Student: The target is an HTH-type transcriptional regulator from Gammaproteobacteria.

Target sequence: MNKSAKDTVDHFIEQMGMITQSEGMPRISGQILGLLLIETGPFSFSEIAERLEVSRGSVSTNTRLLENLGVIERIAKMGDRCDYFQLANDPYVKLLHGASQRMEKSITVVREAITDFPQDWKQSQTRLQDLEHFYTEYLKITTTLSQRLKTD

Starting minibinder: DDDDDDDIASILRSLARPHAVLFFLLFLLPAFGVGISEEELKQLIRLKIRAKRLIRRYREELRRRSS

The predicted pose of the binder on its target:
């Protein structure tokens, strides 16, 4: 990779980190995603830390987050003792599926809280009703999209 | 007051993952060339904006109660 192309990739990774952070999410999760999207992977744990110039602890935390979401996957290379990370195949599919399943549980929790909290706690009831409305729309939209993408 | 802060913190934790999912979806769908309709895109964007608004509201409320 020539110097100009490397500067372009570094800028993209930094922008991904900044955009992710502006949304209130971990900057390094955005940088890892940017790295894996643009450069040929897979990368080991240590290679990610070196490439992004971040601590190994930060890589561990952020790869665990992304792996839990289903966006990245851990793989082993034959003859190598360390694990490597790369983007999951069609990571939006796993992300959508997990989103819908987890949201069903979240809706149940919120609806039980609406029932259990005193009805005269007006602020708390308003907060819970706002959450329930958001979660219901979220579940509907993610489930509908997930089903459509499976048939396409 | 710790009890109230715990309730608001719990709400924030429950919003964090849905918000992250929406953010990553809005990035990944175009990056992988997934054909989504204009209406589907608008729906995802509206959800993300609403999630972000709720998180900001409750973070501010938690700050006021913790001050």
């Amino acid at each position: 990779m020539n110097k100009s192309a490397k500067d372009t990739v570094d800028h993209f990774i930094e922008q991904m980190g900044m955009i992710t952070q502006s949304e209130g999410m971990p900057r390094i999760s955005g940088q890892i995603l940017g790295l894996l999207l643009i450069e040929t992977g897979p990368f080991s744990f240590s290679e990610i830390a070196e490439r992004l110039e971040v601590s190994r602890g930060s890589v561990s935390t952020n790869t665990r987050l992304l792996e839990n979401l289903g966006v990245i996957e851990r793989i082993a290379k034959m003859g190598d003792r360390c694990d490597y990370f790369q983007l999951a195949n069609d990571p939006y599919v796993k992300l959508l599926h997990g989103a819908s399943q987890r949201m069903e549980k979240s809706i149940t929790v919120v609806r039980e809280a609406i029932t259990d909290f005193p009805q005269d706690w007006k602020q708390s009831q308003t907060r819970l009703q706002d959450l329930e409305h958001f979660y219901t729309e979220y579940l509907k939209i993610t489930t509908t999209l997930s089903q459509r993408l499976k048939t396409d | 007051d710790d009890d109230d802060d715990d309730d608001i913190a719990s709400i924030l934790r429950s919003l964090a993952r849905p918000h992250a999912v929406l953010f990553f979806l809005l990035f990944l769908l175009p990056a992988f060339g997934v054909g989504i309709s204009e209406e589907e895109l608008k729906q995802l964007i509206r959800l993300k904006i609403r999630a972000k608004r709720l998180i900001r509201r409750y973070r501010e409320e938690l700050r006021r109660r913790s001050s």

Tutor: Every structure and outcome here is a computed prediction, not a laboratory measurement.

Student: With the starting binder as the baseline, do S10→Q, A31→R and R50→Q leave binding intact?

Tutor: Yes, predicted binding is essentially untouched, so the baseline stays. Binder position 10 has no lasting contact either way, and R31 rests against target L37, which alanine only grazes. Q50 keeps arginine's packing on target F134, suggesting that this contact needs no charge.

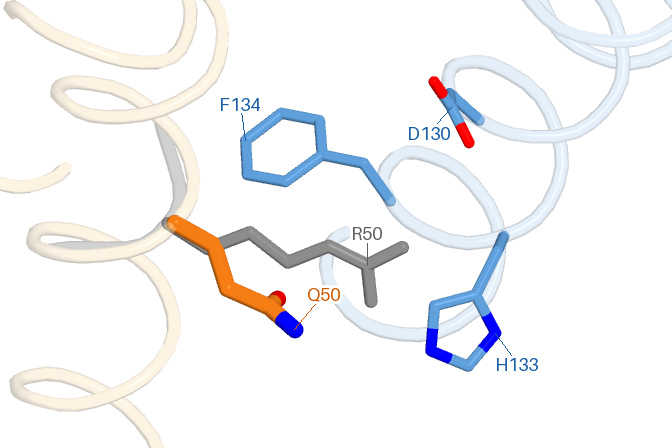
R50→Q near target D130, H133 and F134, with the old side chain gray, the new one orange and target residues blue. Only one of the repeated predictions is pictured each time, with dashes for its possible hydrogen bonds; the discussion ignores those that don't recur across predictions.

Student: What's the effect of L28→F with A31→R?

Tutor: Negative, and strongly so in the prediction. Binder L28, in the first helix, normally sits against target V71 and P91, but this variant cannot be placed reliably. Since the previous variant tolerates R31, the bulkier ring at 28 is the likelier cause.

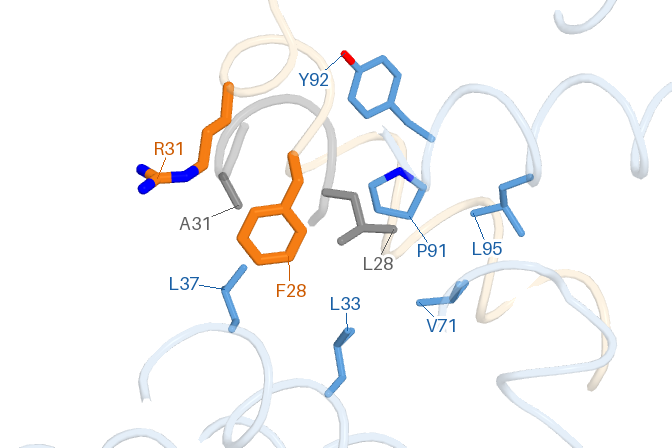
L28→F and A31→R overlaid on the baseline's pose, near target L37, V71 and P91.

Student: Before I order D4→V, L28→F and L54→G, do they hurt binding?

Tutor: Yes, predicted binding suffers badly, with no dependable arrangement. Binder D4 has no steady partner to lose, while L54 lies against target F134. Glycine removes that side chain and may loosen the second helix, but F28 is also a suspect.

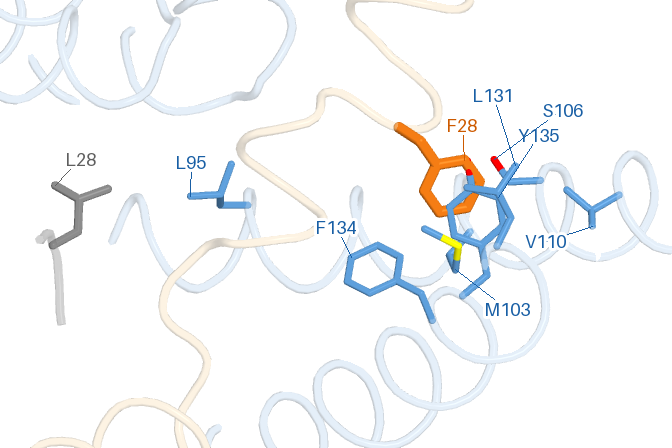
L28→F overlaid on the baseline's pose, with target L95, M103 and F134 among the residues drawn.

Student: Predict the consequence of L25→Q, F27→I and R57→L for target engagement.

Tutor: Probably far weaker engagement, with no clear placement. In the baseline, L25 meets target Y92, L95 and L96, F27 meets target M16, L33 and L37, and R57 forms a salt bridge with target D130. Burying polar glutamine among greasy side chains could be costly, though no change is isolated.

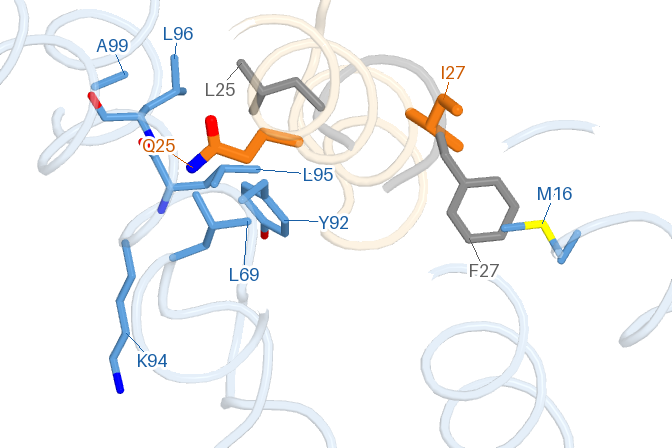
L25→Q and F27→I overlaid on the baseline's pose, near target M16, Y92, L95 and L96.

Student: What's the likely effect of R17→D with L28→F?

Tutor: Likely a large loss in binding. Binder R17 hydrogen-bonds to target N68 and lies against target L69 and R102. The variant's structure is too uncertain to show what aspartate does, and the recurring F28 could account for the loss.

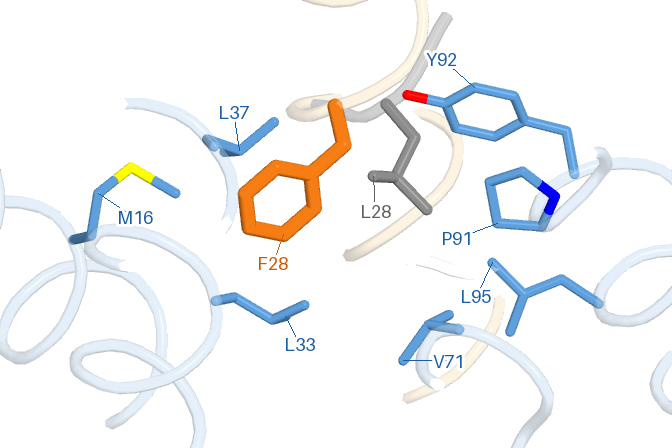
L28→F near target L33, V71 and P91.

Student: Do V21→R and L47→I leave binding intact?

Tutor: No, they are predicted to impair it severely, leaving no trustworthy fit. Binder V21 normally touches target L95, and L47 nestles among target F134, E137, Y138 and I141. A long, charged arginine may not fit valine's nonpolar site, though isoleucine's different branching could also matter.

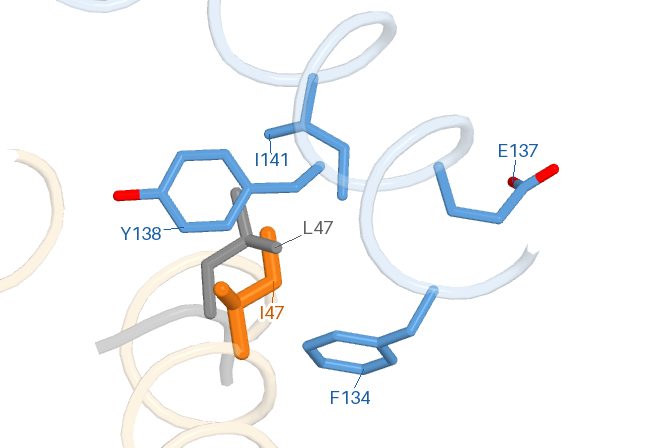
L47→I near target F134, E137, Y138 and I141.

Student: How do D4→V, R17→D and Q43→T affect binding?

Tutor: Positively, by prediction, and this becomes the baseline. D17 gives up the hydrogen bonds to target N68 but replaces a like-charge encounter with a salt bridge to target R102. V4 gains nonpolar packing on target F117 and W121, while T43 keeps glutamine's contact with target I141. Both new interactions plausibly help, but the credit cannot be divided.

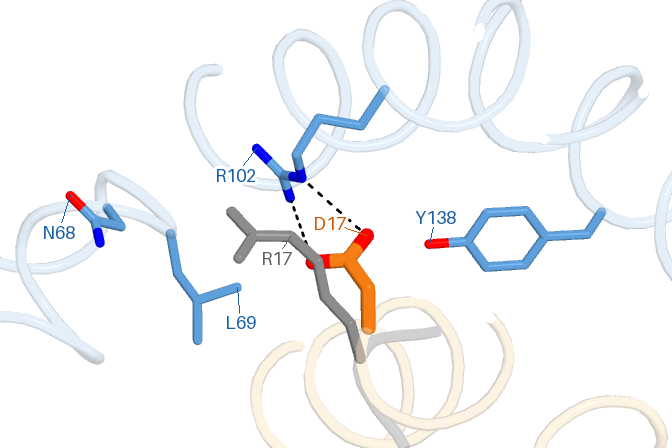
R17→D near target N68, L69 and R102.

Student: Before I order L26→I, L28→F and L62→F, will binding suffer?

Tutor: Yes, it is expected to weaken. Binder positions 26 and 62 have no lasting partners before or after. F28 leaves leucine's site for target M16, L33 and L37, exactly the contacts binder F27 loses, so the new ring seems to displace its neighbor.

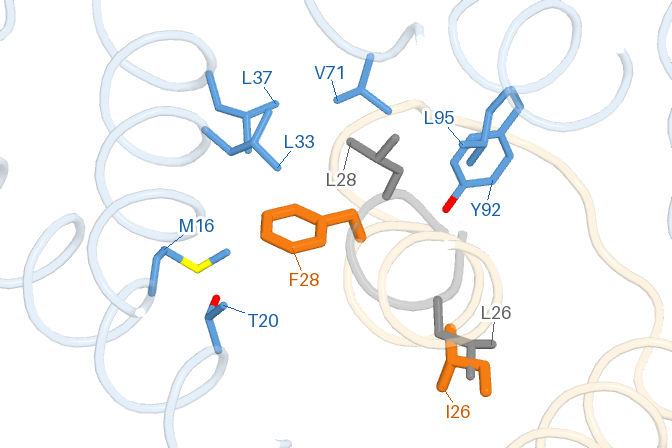
L28→F and L26→I, with target M16, L33, L37 and V71.

Student: What do you predict for engagement with P18→V and G35→P?

Tutor: Probably stronger engagement, and both changes join the baseline. V18 retains proline's contacts with target F134 and Y138 but loses target M103, and P35 keeps the backbone hydrogen bond to target R148. Binder S14 switches its hydrogen bond from target Y135 to S106. The contacts don't clearly explain the gain; removing a helical proline and stiffening the loop may steady the binder.

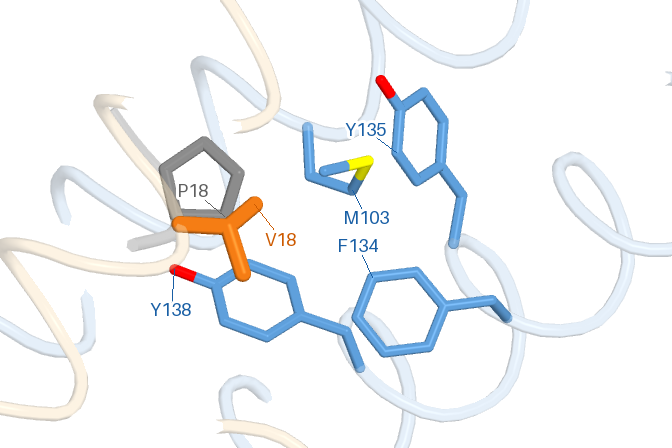
P18→V near target M103, F134 and Y138.

Student: What's likely with R46→K and R57→Y?

Tutor: Likely no real change, so the baseline stands. K46 loses the salt bridge to target E137, while Y57 still leans on target R127 without arginine's charge repulsion. These second-helix effects may cancel, or both may be small.

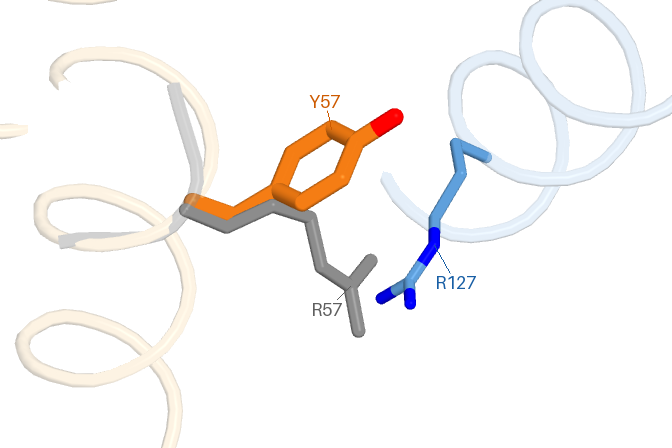
R57→Y beside target R127.

Student: Does binding survive D7→L and R50→Q?

Tutor: Yes, it is modelled as essentially untouched, and neither is kept. L7 touches target A113 and F117 as aspartate does, without the like charge near target D116. Q50 stays against target F134 but forfeits the baseline's salt bridge to target E137, perhaps offsetting any benefit.

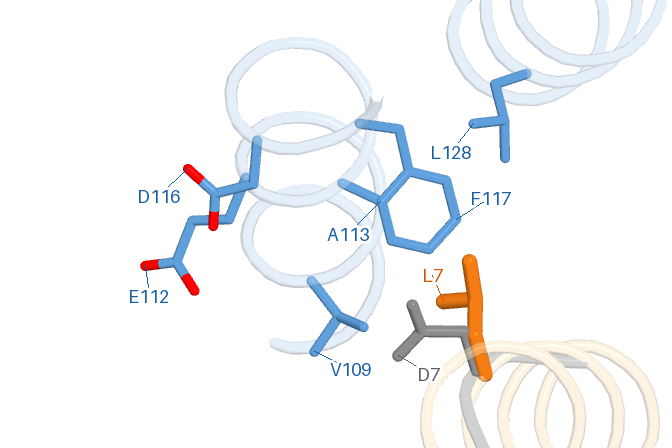
D7→L near target A113, D116 and F117.

Student: Give me a verdict on D7→L, H19→F and L44→I.

Tutor: Neutral, as predicted against the baseline, which stays. L7 behaves as before. F19 trades histidine's hydrogen bond to target E23 for added packing against target M25. I44 only brushes target L145, whereas leucine meets both it and target I141, so some lost packing seems tolerable there.

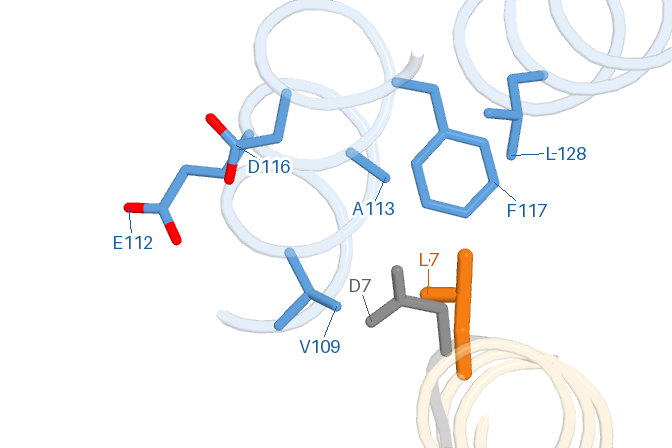
D7→L with target V109, A113, D116 and F117.

Student: Before F23→L and F24→I go on the order sheet, do they hurt?

Tutor: No, they are computed to be essentially neutral, and aren't adopted. L23 keeps target T20, E23 and M25 but loses I19. I24 keeps target L33 while exchanging target M25, L66 and L69 for V71 and L95. Neither position seems to require an aromatic ring.

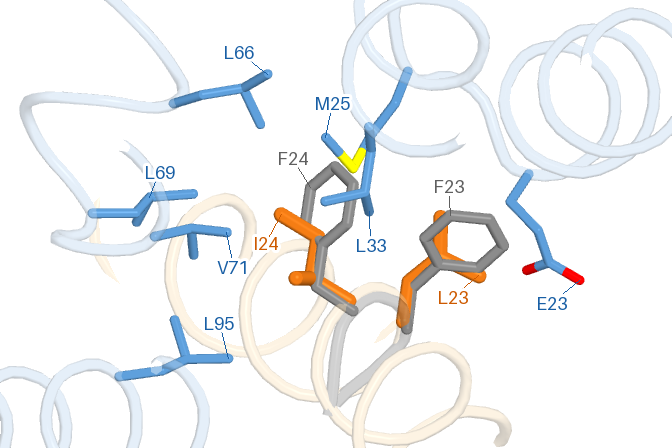
F24→I and F23→L near target E23, M25, L33, V71 and L95.

Student: Predict engagement after S10→N, F24→N and L44→Q.

Tutor: Probably far weaker, with no reliable placement. Binder S10 merely grazes target V109, but F24 and L44 each cover a hydrophobic patch. Both tolerate isoleucine, so polar amides at those sites are a plausible cause, though neither is isolated.

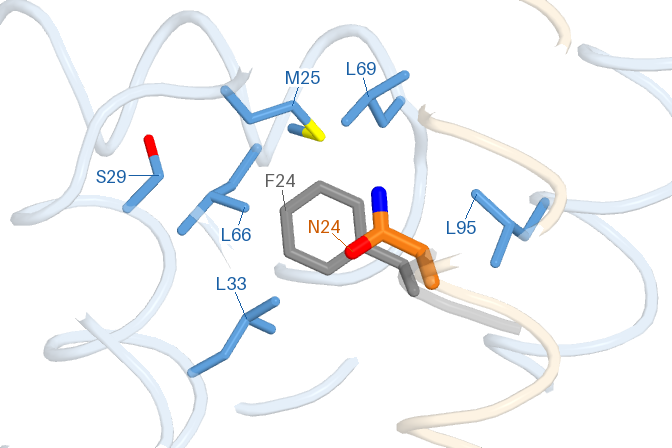
F24→N near target M25, L33, L66 and L69.

Student: What's the likely effect of D7→Y, R46→Y and A51→I?

Tutor: Likely no real change, and the baseline holds. Y7 adds contacts with target V109 and E112 and hydrogen-bonds to target D116. I51 reaches target F134 more fully than alanine, while Y46 loses the salt bridge to target E137. Added contacts need not yield a net gain.

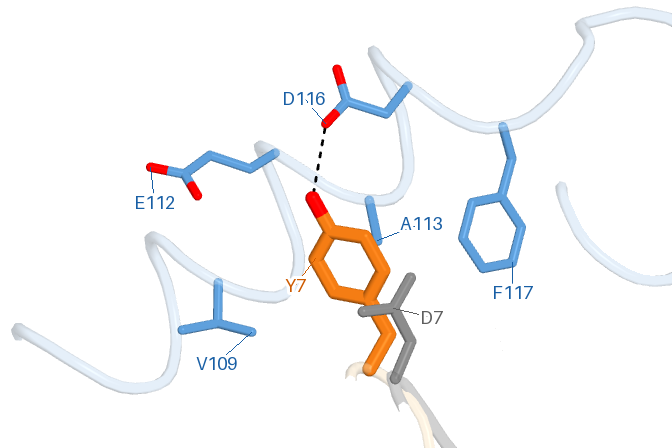
D7→Y near target V109, E112, D116 and F117.

Student: Do F23→L, F27→L and R57→K preserve binding?

Tutor: Yes, predicted binding is about the same, so nothing carries forward. L23 again loses target I19, but L27 reaches it and target L33 while keeping phenylalanine's contact with target M16, possibly compensating. K57 only skims target R127, where arginine rests against it.

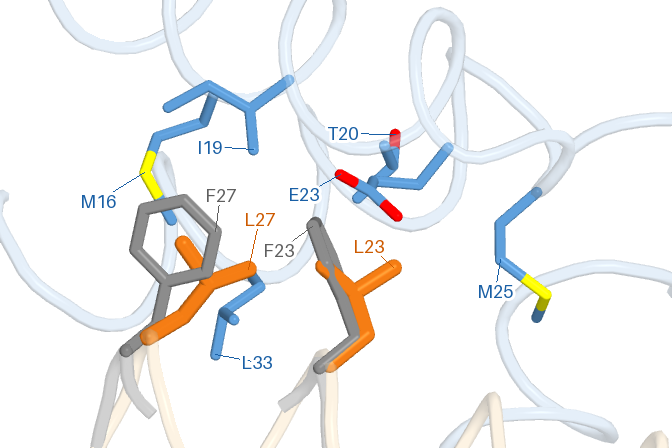
F23→L and F27→L near target M16, I19, M25 and L33.

Student: What about L15→V, L44→Y and L47→E?

Tutor: Negative, with a large predicted loss and no convincing arrangement. Binder L15 normally meets target F134 and Y135, and the other two leucines lie further along that target helix. E47 could repel target E137, Y44 could crowd its site, and V15 could fall short; their effects can't be separated.

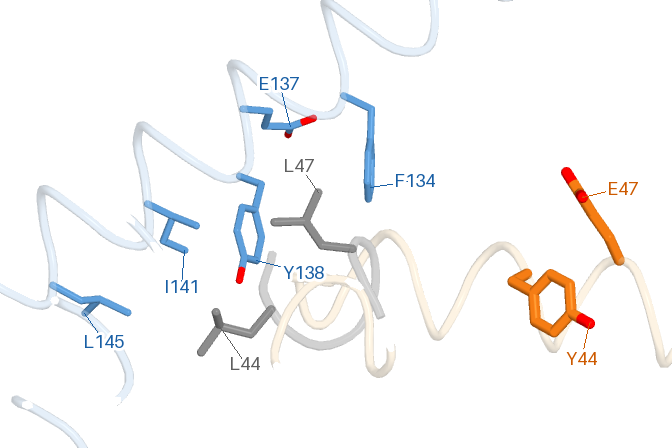
L47→E and L44→Y overlaid on the baseline's pose, near target E137, Y138, I141 and L145.

Student: If I order V21→Q, F27→T and F32→I, does binding suffer?

Tutor: Yes, predicted binding drops. Q21 stays against target L95 and A99 and adds a hydrogen bond to target Y138. T27 swaps target M16 for L33, and I32 keeps target P91 and Y92 but loses L87. The hydrogen bond may not repay burying polar groups and removing two rings.

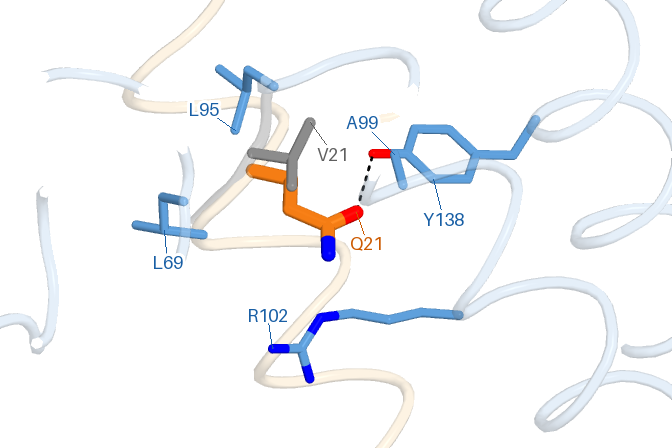
V21→Q near target L95, A99 and Y138.

Student: Predict the consequence of F23→H and F24→Y.

Tutor: Probably no change in engagement, so the baseline remains. H23 loses target E23 but hydrogen-bonds to target T20. Y24 loses target M25, keeps target L33, L66 and L69, and hydrogen-bonds to target S29. Polar groups seem acceptable here when the rings remain and find partners.

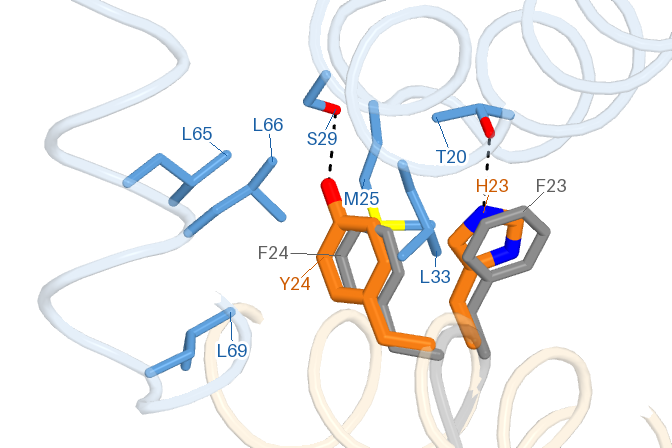
F24→Y and F23→H near target T20, M25, S29 and L33.

Student: Which design is best overall?

Tutor: The predictions favor the one carrying D4→V, R17→D, P18→V, G35→P and Q43→T: DDDVDDDIASILRSLADVHAVLFFLLFLLPAFGVPISEEELKTLIRLKIRAKRLIRRYREELRRRSS

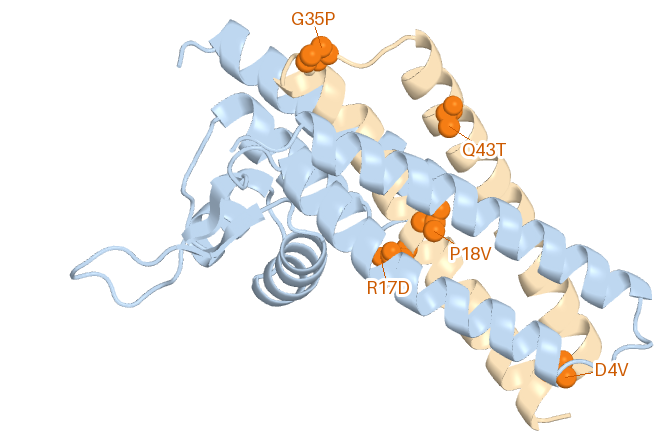
The final complex, with the target pale blue, the binder pale orange and side chains that differ from the start as orange spheres.

Student: So what does this target want from a binder?

Tutor: The predictions favor a largely hydrophobic first helix, with V21 and L25 around target L95, F24 against target L33, L66 and L69, and L28 and F32 around target P91. On the second helix, L44 and L47 cover the target stretch from F134 to L145. Binder positions 23 and 24 accept certain aliphatic side chains or hydrogen-bonding rings, while 7, 46, 50 and 57 are fairly permissive.

As combinations, they favor aspartate at 17 facing target R102 with valine at 4 and threonine at 43, and valine at 18 with proline in the loop at 35. They disfavor phenylalanine at 28 in every variant that carries it. Less certainly, since those changes come in groups, they disfavor polar or charged side chains at 21, 25, 44 and 47, and asparagine at 24.